# Substitutions in a minibinder against phosphocarrier protein HPr

The target is the phosphocarrier protein HPr from the Terrabacteria group.

Target sequence: MARGLQTTRGEIPDPDNRRGVEATAERRLTITNKVGLHARPAALFVQTAARFKDTRVEVVKDGLVRDAKSILGVLTLGVSQGTMITVRAEGPQADAAVAALTDLVSRDFDE

Starting binder sequence: SEEEKREFLKSLLAIHKKGRKEAREKLKYLKALYNKGKGLSGKAKEKIIKFYKQLEDIEKQFDEQIEKIEKML

Backbone model:
């Protein structure tokens, strides 16, 4: 394991810095809708992620990482009903992005 | 509202069109890779063919969804 602690210690509090600039968030979710992340649910997922333009948003399945703002990436991930995914985000709106995607999934994509 | 519905559909259309463009670009890349692939194993060629067929199916689905969304606008 690398012991290059410089990067972790370089993140000192800055009174003028917004706390969200380097914010990260993640949530493990179980996909419960019948079709999974395909067709309209996949498009809604991508559309929701795309709202957070200054924040990187990713979806992870079984160690495979995809850009949550890419519908091709999401579709090729192969997420079906019952699949556990991780949604993670990095950027000023990381918490909001994860919350929005969590909410969308909890509503079964408004189906 | 009708305006919110229209903006929602325009956003979905843009997402699908971008996905279709990315799929087409990847299909071109895979075709070129397969055709220029001296040094590729037979196993690697089989993986390229399988992924190519998956992307062709996805591209067709994009075409169908784009047509549906355009009819709604």
């Amino acid at each position: 394991m690398a012991r290059g602690l410089q990067t972790t210690r370089g993140e000192i509090p800055d009174p003028d810095n917004r706390r969200g600039v380097e914010a990260t968030a993640e949530r493990r979710l179980t996909i419960t809708n019948k079709v999974g992340l395909h067709a309209r649910p996949a498009a809604l997922f991508v559309q929701t992620a795309a709202r957070f333009k200054d924040t990187r948003v990713e979806v992870v399945k079984d160690g495979l990482v995809r850009d949550a703002k890419s519908i091709l990436g999401v579709l090729t991930l192969g997420v079906s009903q019952g699949t556990m995914i991780t949604v993670r985000a990095e950027g000023p709106q990381a918490d909001a992005a994860v919350a929005a995607l969590t909410d969308l999934v909890s509503r079964d994509f408004d189906e | 509202s009708e305006e919110e519905k229209r903006e929602f559909l325009k956003s979905l259309l843009a997402i699908h069109k971008k996905g279709r463009k990315e799929a087409r670009e990847k299909l071109k890349y895979l075709k070129a890779l397969y055709n220029k692939g001296k040094g590729l194993s037979g196993k690697a060629k089989e993986k390229i063919i399988k992924f190519y067929k998956q992307l062709e199916d996805i591209e067709k689905q994009f075409d169908e969804q784009i047509e549906k969304i355009e009819k709604m606008l």

The structures and binding effects described here, however plausible, are computed rather than measured.

## Step 1: F8Y/K26T

In our computational screen, F8Y/K26T is predicted to weaken binding greatly relative to the starting design. Both positions lie in binder helix 1. Y8 rests against target L44 and Q47 as F8 does, but loses the backbone hydrogen bond to Q47. The long K26 side chain lies against target L72, which the short, branched threonine hardly reaches. Either change could be responsible, and neither is kept.

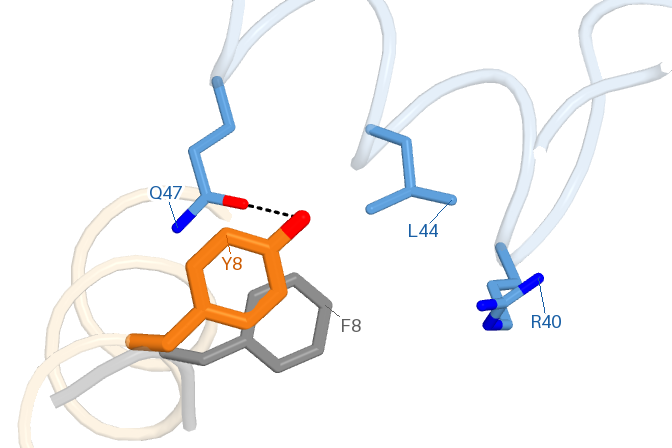
F8Y near target R40, L44 and Q47, with the old side chain in gray, the new one in orange and target residues in blue. Each close-up shows one of several predicted models, with close polar atoms joined by dashes; the discussion ignores those that don't recur across predictions.

## Step 2: I58M/M72Q

Of the starting design and the I58M/M72Q variant, the better predicted binder is the variant. In binder helix 2, I58 contacts target L75, whereas the longer, flexible methionine also reaches target L72 and T76. Binder H16 gains contact with target I71, and binder F62 with target L72. Binder position 72 has no stable contact before or after, but its contribution cannot be separated from that of M58. Both substitutions are carried forward.

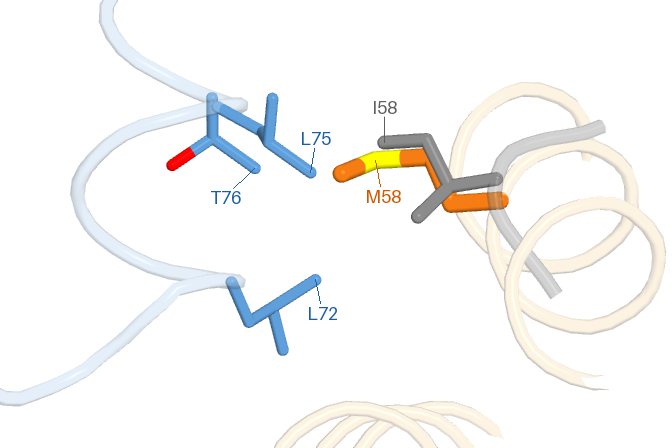
I58M beside target L72, L75 and T76.

## Step 3: S11N/L12V

S11N/L12V is flagged for a predicted loss of affinity against the best design so far. In helix 1, N11 still touches target Q47 but lacks the serine's hydrogen bond, and the backbone bond between binder F8 and Q47 also disappears. V12 retains the leucine's contact with target A43. Poorer hydrogen bonding around Q47 may explain the loss, although the shorter valine could contribute. The pair is discarded.

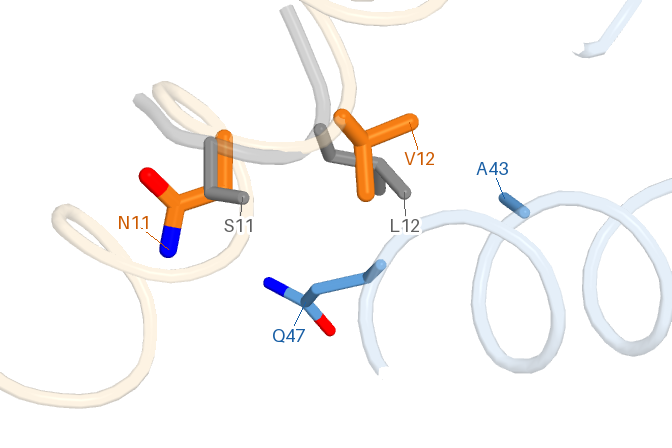
S11N/L12V with target A43 and Q47.

## Step 4: K26N

If K26N is applied to the binder, binding is expected to go down. Asparagine only grazes target L72, against which the lysine rests. The methylene groups of lysine can cover a leucine, and neither asparagine nor the earlier threonine offers that nonpolar length, which plausibly accounts for the loss. K26 stays.

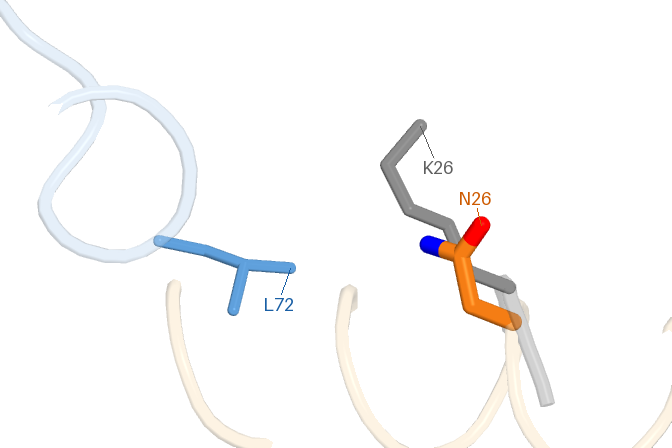
K26N next to target L72.

## Step 5: H16Y/I69T

The screen predicts that H16Y/I69T strengthens binding. In helix 1, H16 contacts target I71, while the larger tyrosine ring lies against target R40 and A43 instead. Binder L12 gains target L44, binder I15 gains target A43, and binder Q61 forms a hydrogen bond to the backbone of target A39. A hydrogen bond from binder E22 to target S70 is lost.

Position 69 in helix 2 makes no lasting contact in either form, so Y16 is the likelier cause, although this step does not isolate it. Both substitutions are carried forward.

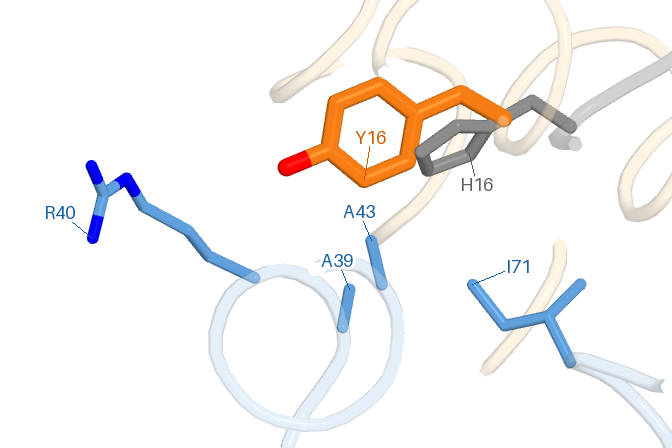
H16Y among target A39, R40, A43 and I71.

## Step 6: Y16F/G19N

Between the best design so far and the Y16F/G19N variant, neither is clearly the better predicted binder. The variant adopts a different pose, with F16 against target Q47 rather than R40 and A43. In helix 1, G19 only skims the target, whereas N19 contacts target I71 and hydrogen bonds to the backbone of target K69 and I71. The new contacts may offset those lost. The pair is not adopted.

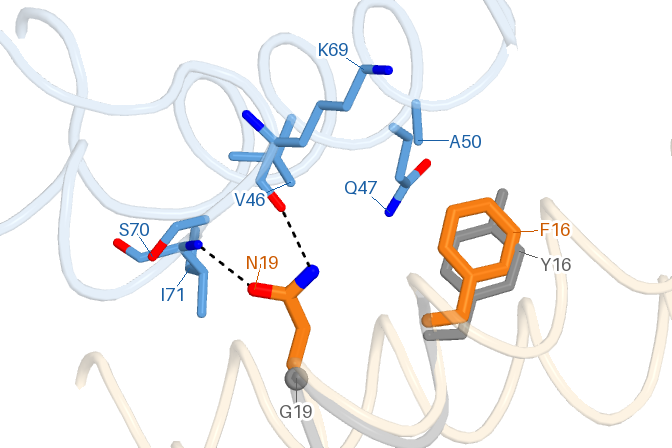
Y16F/G19N, with the old binder laid onto the new pose, near target Q47, K69 and I71.

## Step 7: S11N/E22D

The prediction flags S11N/E22D for an affinity loss. N11 again lacks the hydrogen bond to target Q47 and now scarcely meets that residue. Binder F8 loses its backbone bond to Q47, and binder L12 leaves target L44 and Q47. In helix 1, D22 sits more closely against target L72 than E22 does. The recurrence of S11N suggests that serine suits this site, although it is never changed alone. Neither substitution is kept.

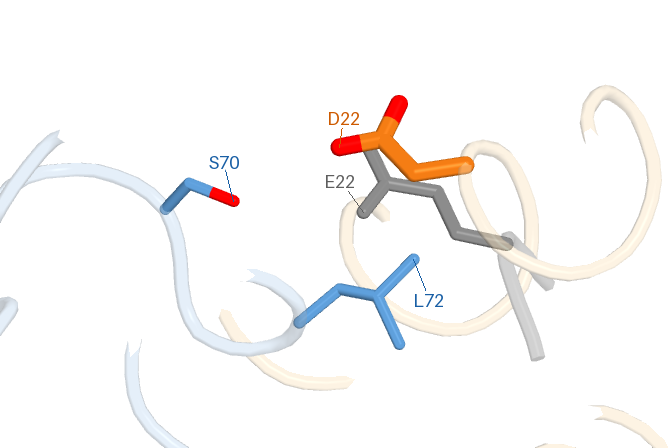
E22D near target S70 and L72.

## Step 8: L12V/F62V

With L12V/F62V applied, predicted binding falls sharply. Binder L12 spans target A43, L44 and Q47, but valine reaches only A43. In helix 2, the F62 ring covers target I71 and L75, while valine merely brushes L75. Other contacts shift, including a new hydrogen bond from binder Y16 to the backbone of target A39. Shrinking both side chains probably leaves the hydrophobic interface underfilled, and the pair is dropped.

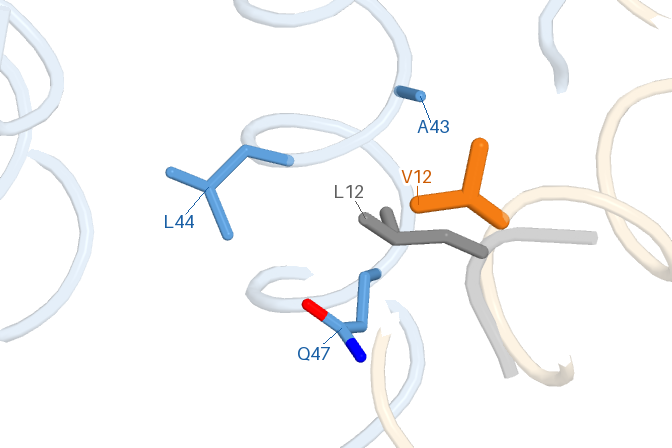
L12V facing target A43, L44 and Q47.

## Step 9: F62M/Q65D

In the screen, F62M/Q65D is predicted to weaken binding. M62 keeps target L75 but loses I71, suggesting that a flexible chain replaces the broad ring only in part. Nearby in helix 2, position 65 has marginal contact with target A39 as either residue. Binder Q61 loses its hydrogen bond to A39, and binder L12 withdraws from target L44 and Q47. The loss cannot be assigned to either substitution, and both are discarded.

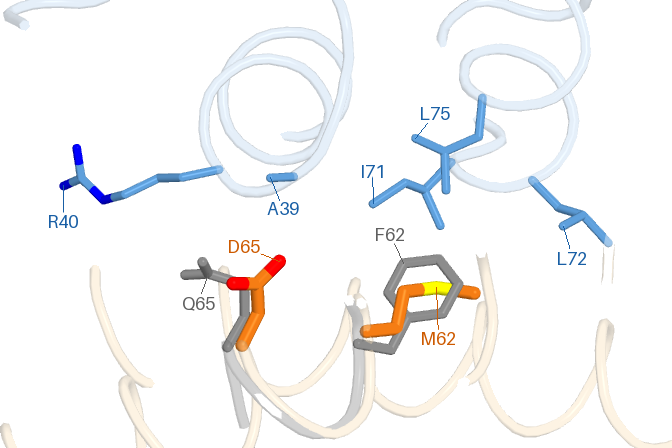
F62M/Q65D with target A39, R40, I71, L72 and L75.

## Step 10: M58I

Of the best design so far and the M58I variant, the variant is the better predicted binder. Isoleucine, the starting residue, now contacts target L75 and T76 just as methionine does. Binder Q54 gains contact with T76, while binder F8 loses its backbone bond to target Q47 and binder L12 loses contact with Q47.

These contacts do not clearly explain the gain, though the more rigid isoleucine may fit at a lower entropic cost. The result also cautions against crediting M58 for step 2. M58I is carried forward.

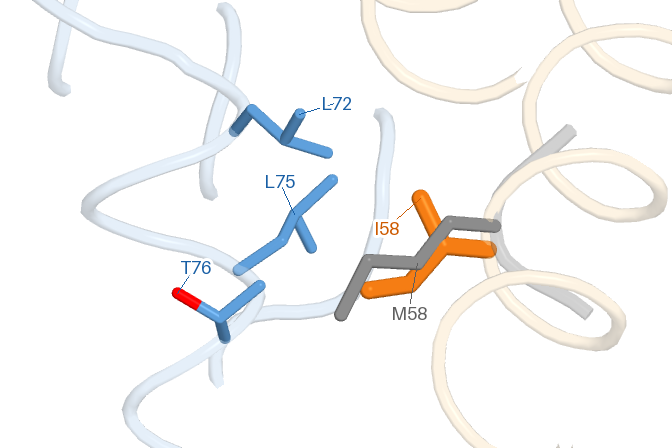
M58I beside target L72, L75 and T76.

## Step 11: I15V/Q61L

I15V/Q61L draws a flag for lower predicted affinity. In helix 1, the smaller V15 still meets target A43, Q47 and I71. In helix 2, L61 keeps target H38 and A39 and adds L75, but has no amide to hydrogen bond with the A39 backbone. Binder L12 also loses target A43 and L44. The missing bond, looser packing or both may outweigh new hydrogen bonds elsewhere. The pair is not kept.

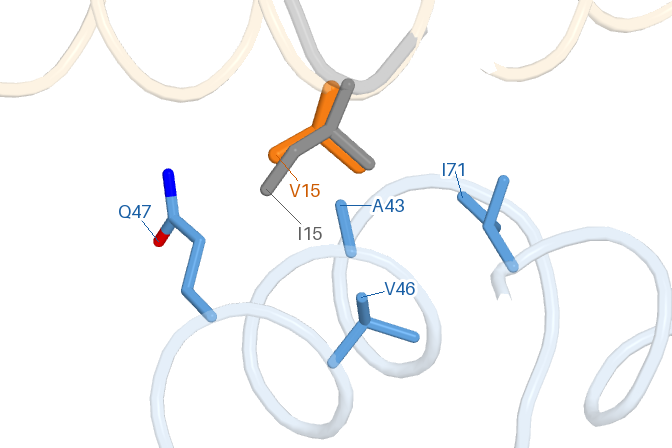
I15V among target A43, V46, Q47 and I71.

## Step 12: E22Y/Q54G

If E22Y/Q54G is applied, binding is expected to drop steeply. Y22 contacts target L72, as the glutamate does. In helix 2, Q54 lies against target T76 and hydrogen bonds to its backbone, and glycine does neither. Binder K26 and I58 also lose target L72 and L75, respectively. Glycine may both remove an anchor and loosen the helix, but the bulky tyrosine could share the blame. Both are discarded.

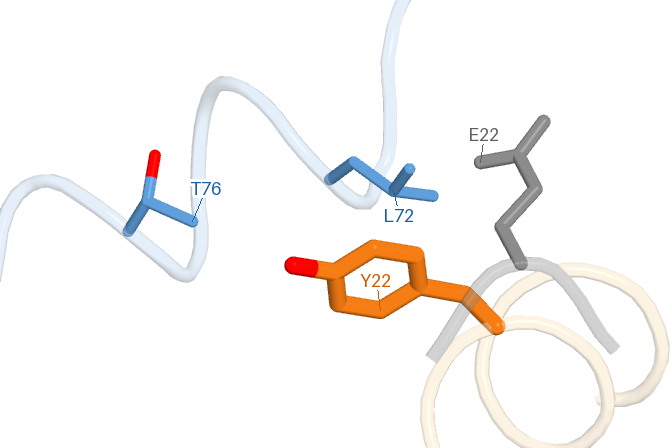
E22Y with target L72 and T76.

## Step 13: F8H

The screen predicts that F8H leaves binding about unchanged. The phenylalanine contacts target L44 and Q47, whereas the smaller, more polar histidine only grazes Q47. The packing at binder position 8 therefore seems to contribute little in this design. F8 is retained.

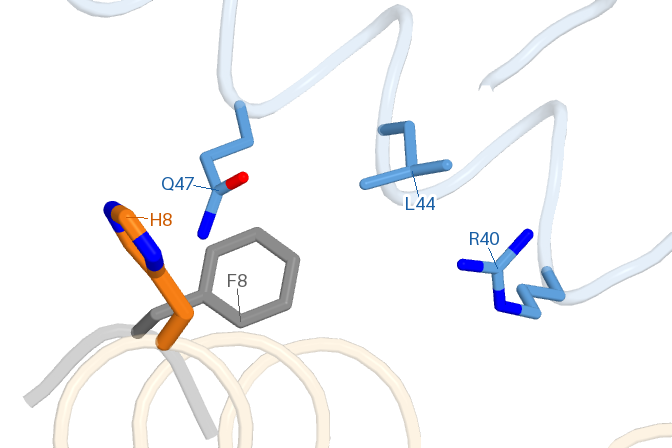
F8H near target R40, L44 and Q47.

## Step 14: Y16Q

Set against the Y16Q variant, the best design so far is the better predicted binder by a wide margin. The tyrosine covers target A39, R40 and A43, while glutamine hardly reaches A43. Gains elsewhere, including a hydrogen bond from binder Q61 to target H38, do not compensate. This single substitution suggests that the two alanines and the arginine's nonpolar stem need a broad ring across them. Y16 stays.

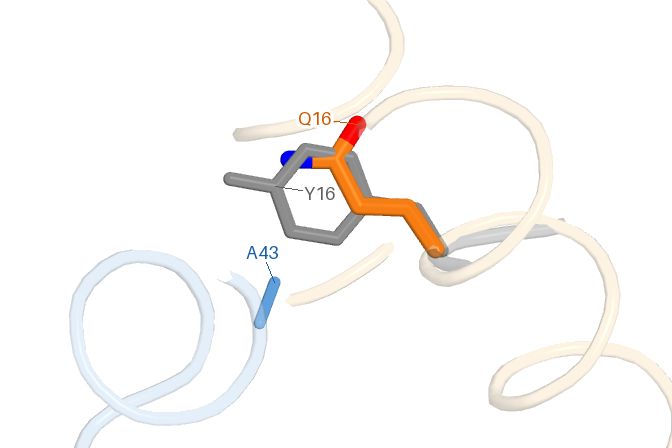
Y16Q near target A43, with the old binder laid onto the new pose.

## Step 15: Y16F/K26E

The flag on Y16F/K26E is a predicted affinity loss. F16 preserves the ring's contacts with target A39, R40 and A43. E26, shorter than lysine and opposite in charge, no longer holds target L72, and binder L12 loses target L44. Given the K26N result, position 26 is the likelier cause, although a role for the tyrosine hydroxyl remains possible. Neither substitution is kept.

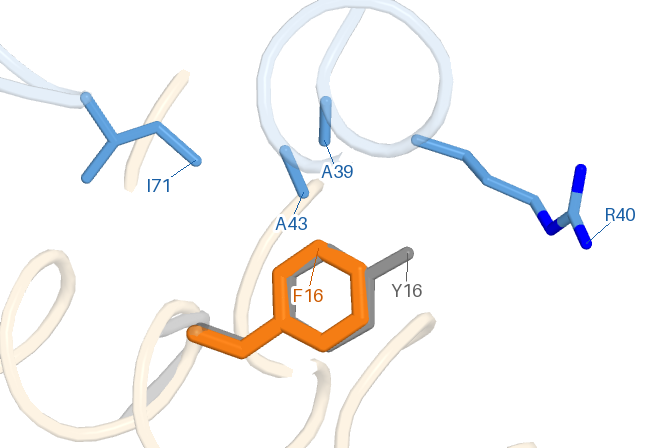
Y16F among target A39, R40, A43 and I71.

## Step 16: I15T/A23M

With I15T/A23M applied, computed binding goes down substantially. The polar T15 gains a hydrogen bond to target Q47 but loses the hydrophobic contact with target I71. Further along helix 1, M23 reaches target I71 as well as the L72 that alanine touches. Binder L12 loses target A43 and L44. Reduced nonpolar bulk at 15 or crowding at 23 could unseat the helix. The pair is dropped.

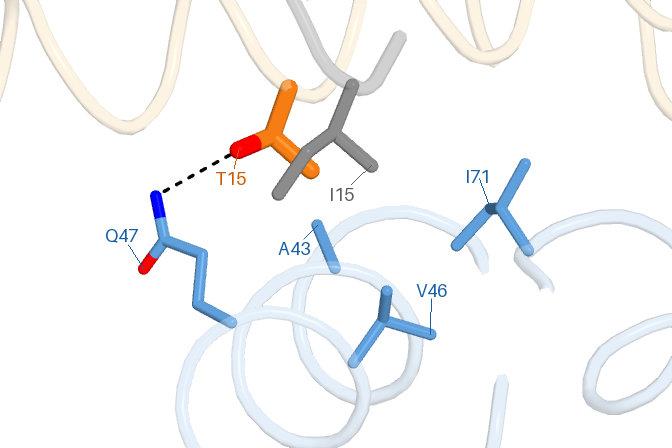
I15T facing target A43, V46, Q47 and I71.

## Step 17: K68E

In our screen, K68E is predicted to have little effect on binding. Neither residue at this helix 2 position makes a stable target contact, which probably explains why the charge reversal is tolerated. Binder I58 gains contact with target L72 without evident benefit. K68 is retained.

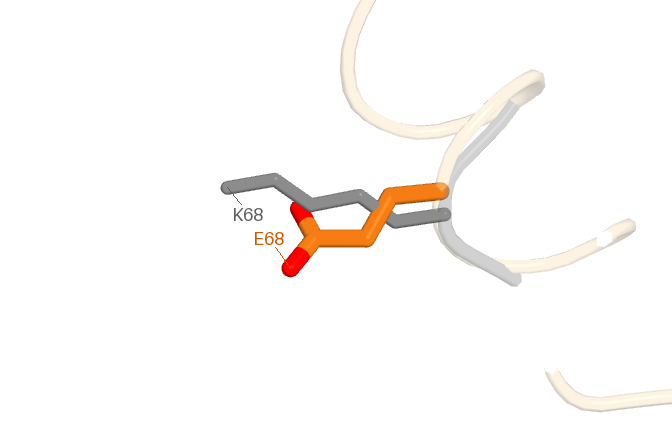
K68E, with no target residue close enough to be drawn.

## Step 18: A23S

Of the best design so far and the A23S variant, neither is predicted to bind appreciably better. Serine is nearly as small as alanine and keeps the contact with target L72, which may be all this site requires. Binder K26 loses target L72 and binder F62 loses target A39 at no apparent cost, so individual contacts are an imperfect guide. A23 stays.

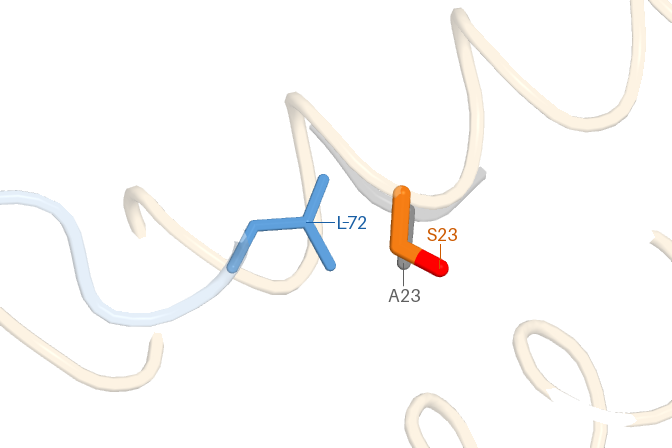
A23S next to target L72.

## Final design

The best design overall is the one from step 10, which is predicted to bind far better than the start and has a confidently modelled interface. It carries H16Y/I69T/M72Q, with position 58 restored to isoleucine.

Final binder sequence: SEEEKREFLKSLLAIYKKGRKEAREKLKYLKALYNKGKGLSGKAKEKIIKFYKQLEDIEKQFDEQIEKTEKQL

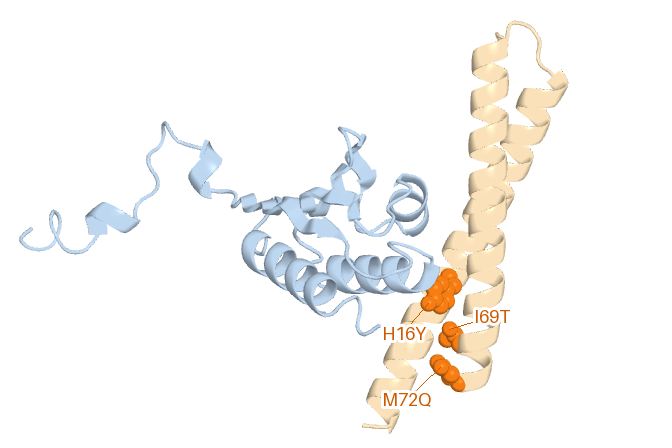
The final complex, with the target in pale blue, the binder in pale orange and side chains that differ from the start as orange spheres.

## What HPr wants from a binder

The predictions favor two helices that cover the target's A39, R40, A43, L44 and Q47 together with its hydrophobic I71, L72 and L75. The clearest preference is for a large aromatic residue at binder position 16, with tyrosine the best supported. Single substitutions also favor isoleucine over methionine at binder 58, against target L75 and T76, and the long lysine over asparagine at binder 26, beside target L72.

Paired substitutions give less direct support for full-sized hydrophobic side chains at binder L12, I15 and F62. They likewise favor polar residues that hydrogen bond around this core: binder S11 to target Q47, binder Q54 to the backbone of target T76, and binder Q61 to the backbone of target A39.

Histidine at binder position 8, serine at 23 and glutamate at 68 are tolerated without predicted gain. The predictions argue against removing the ring at 16, shortening the side chain at 26, shrinking the hydrophobic core, or giving up the hydrogen-bonding side chains around it.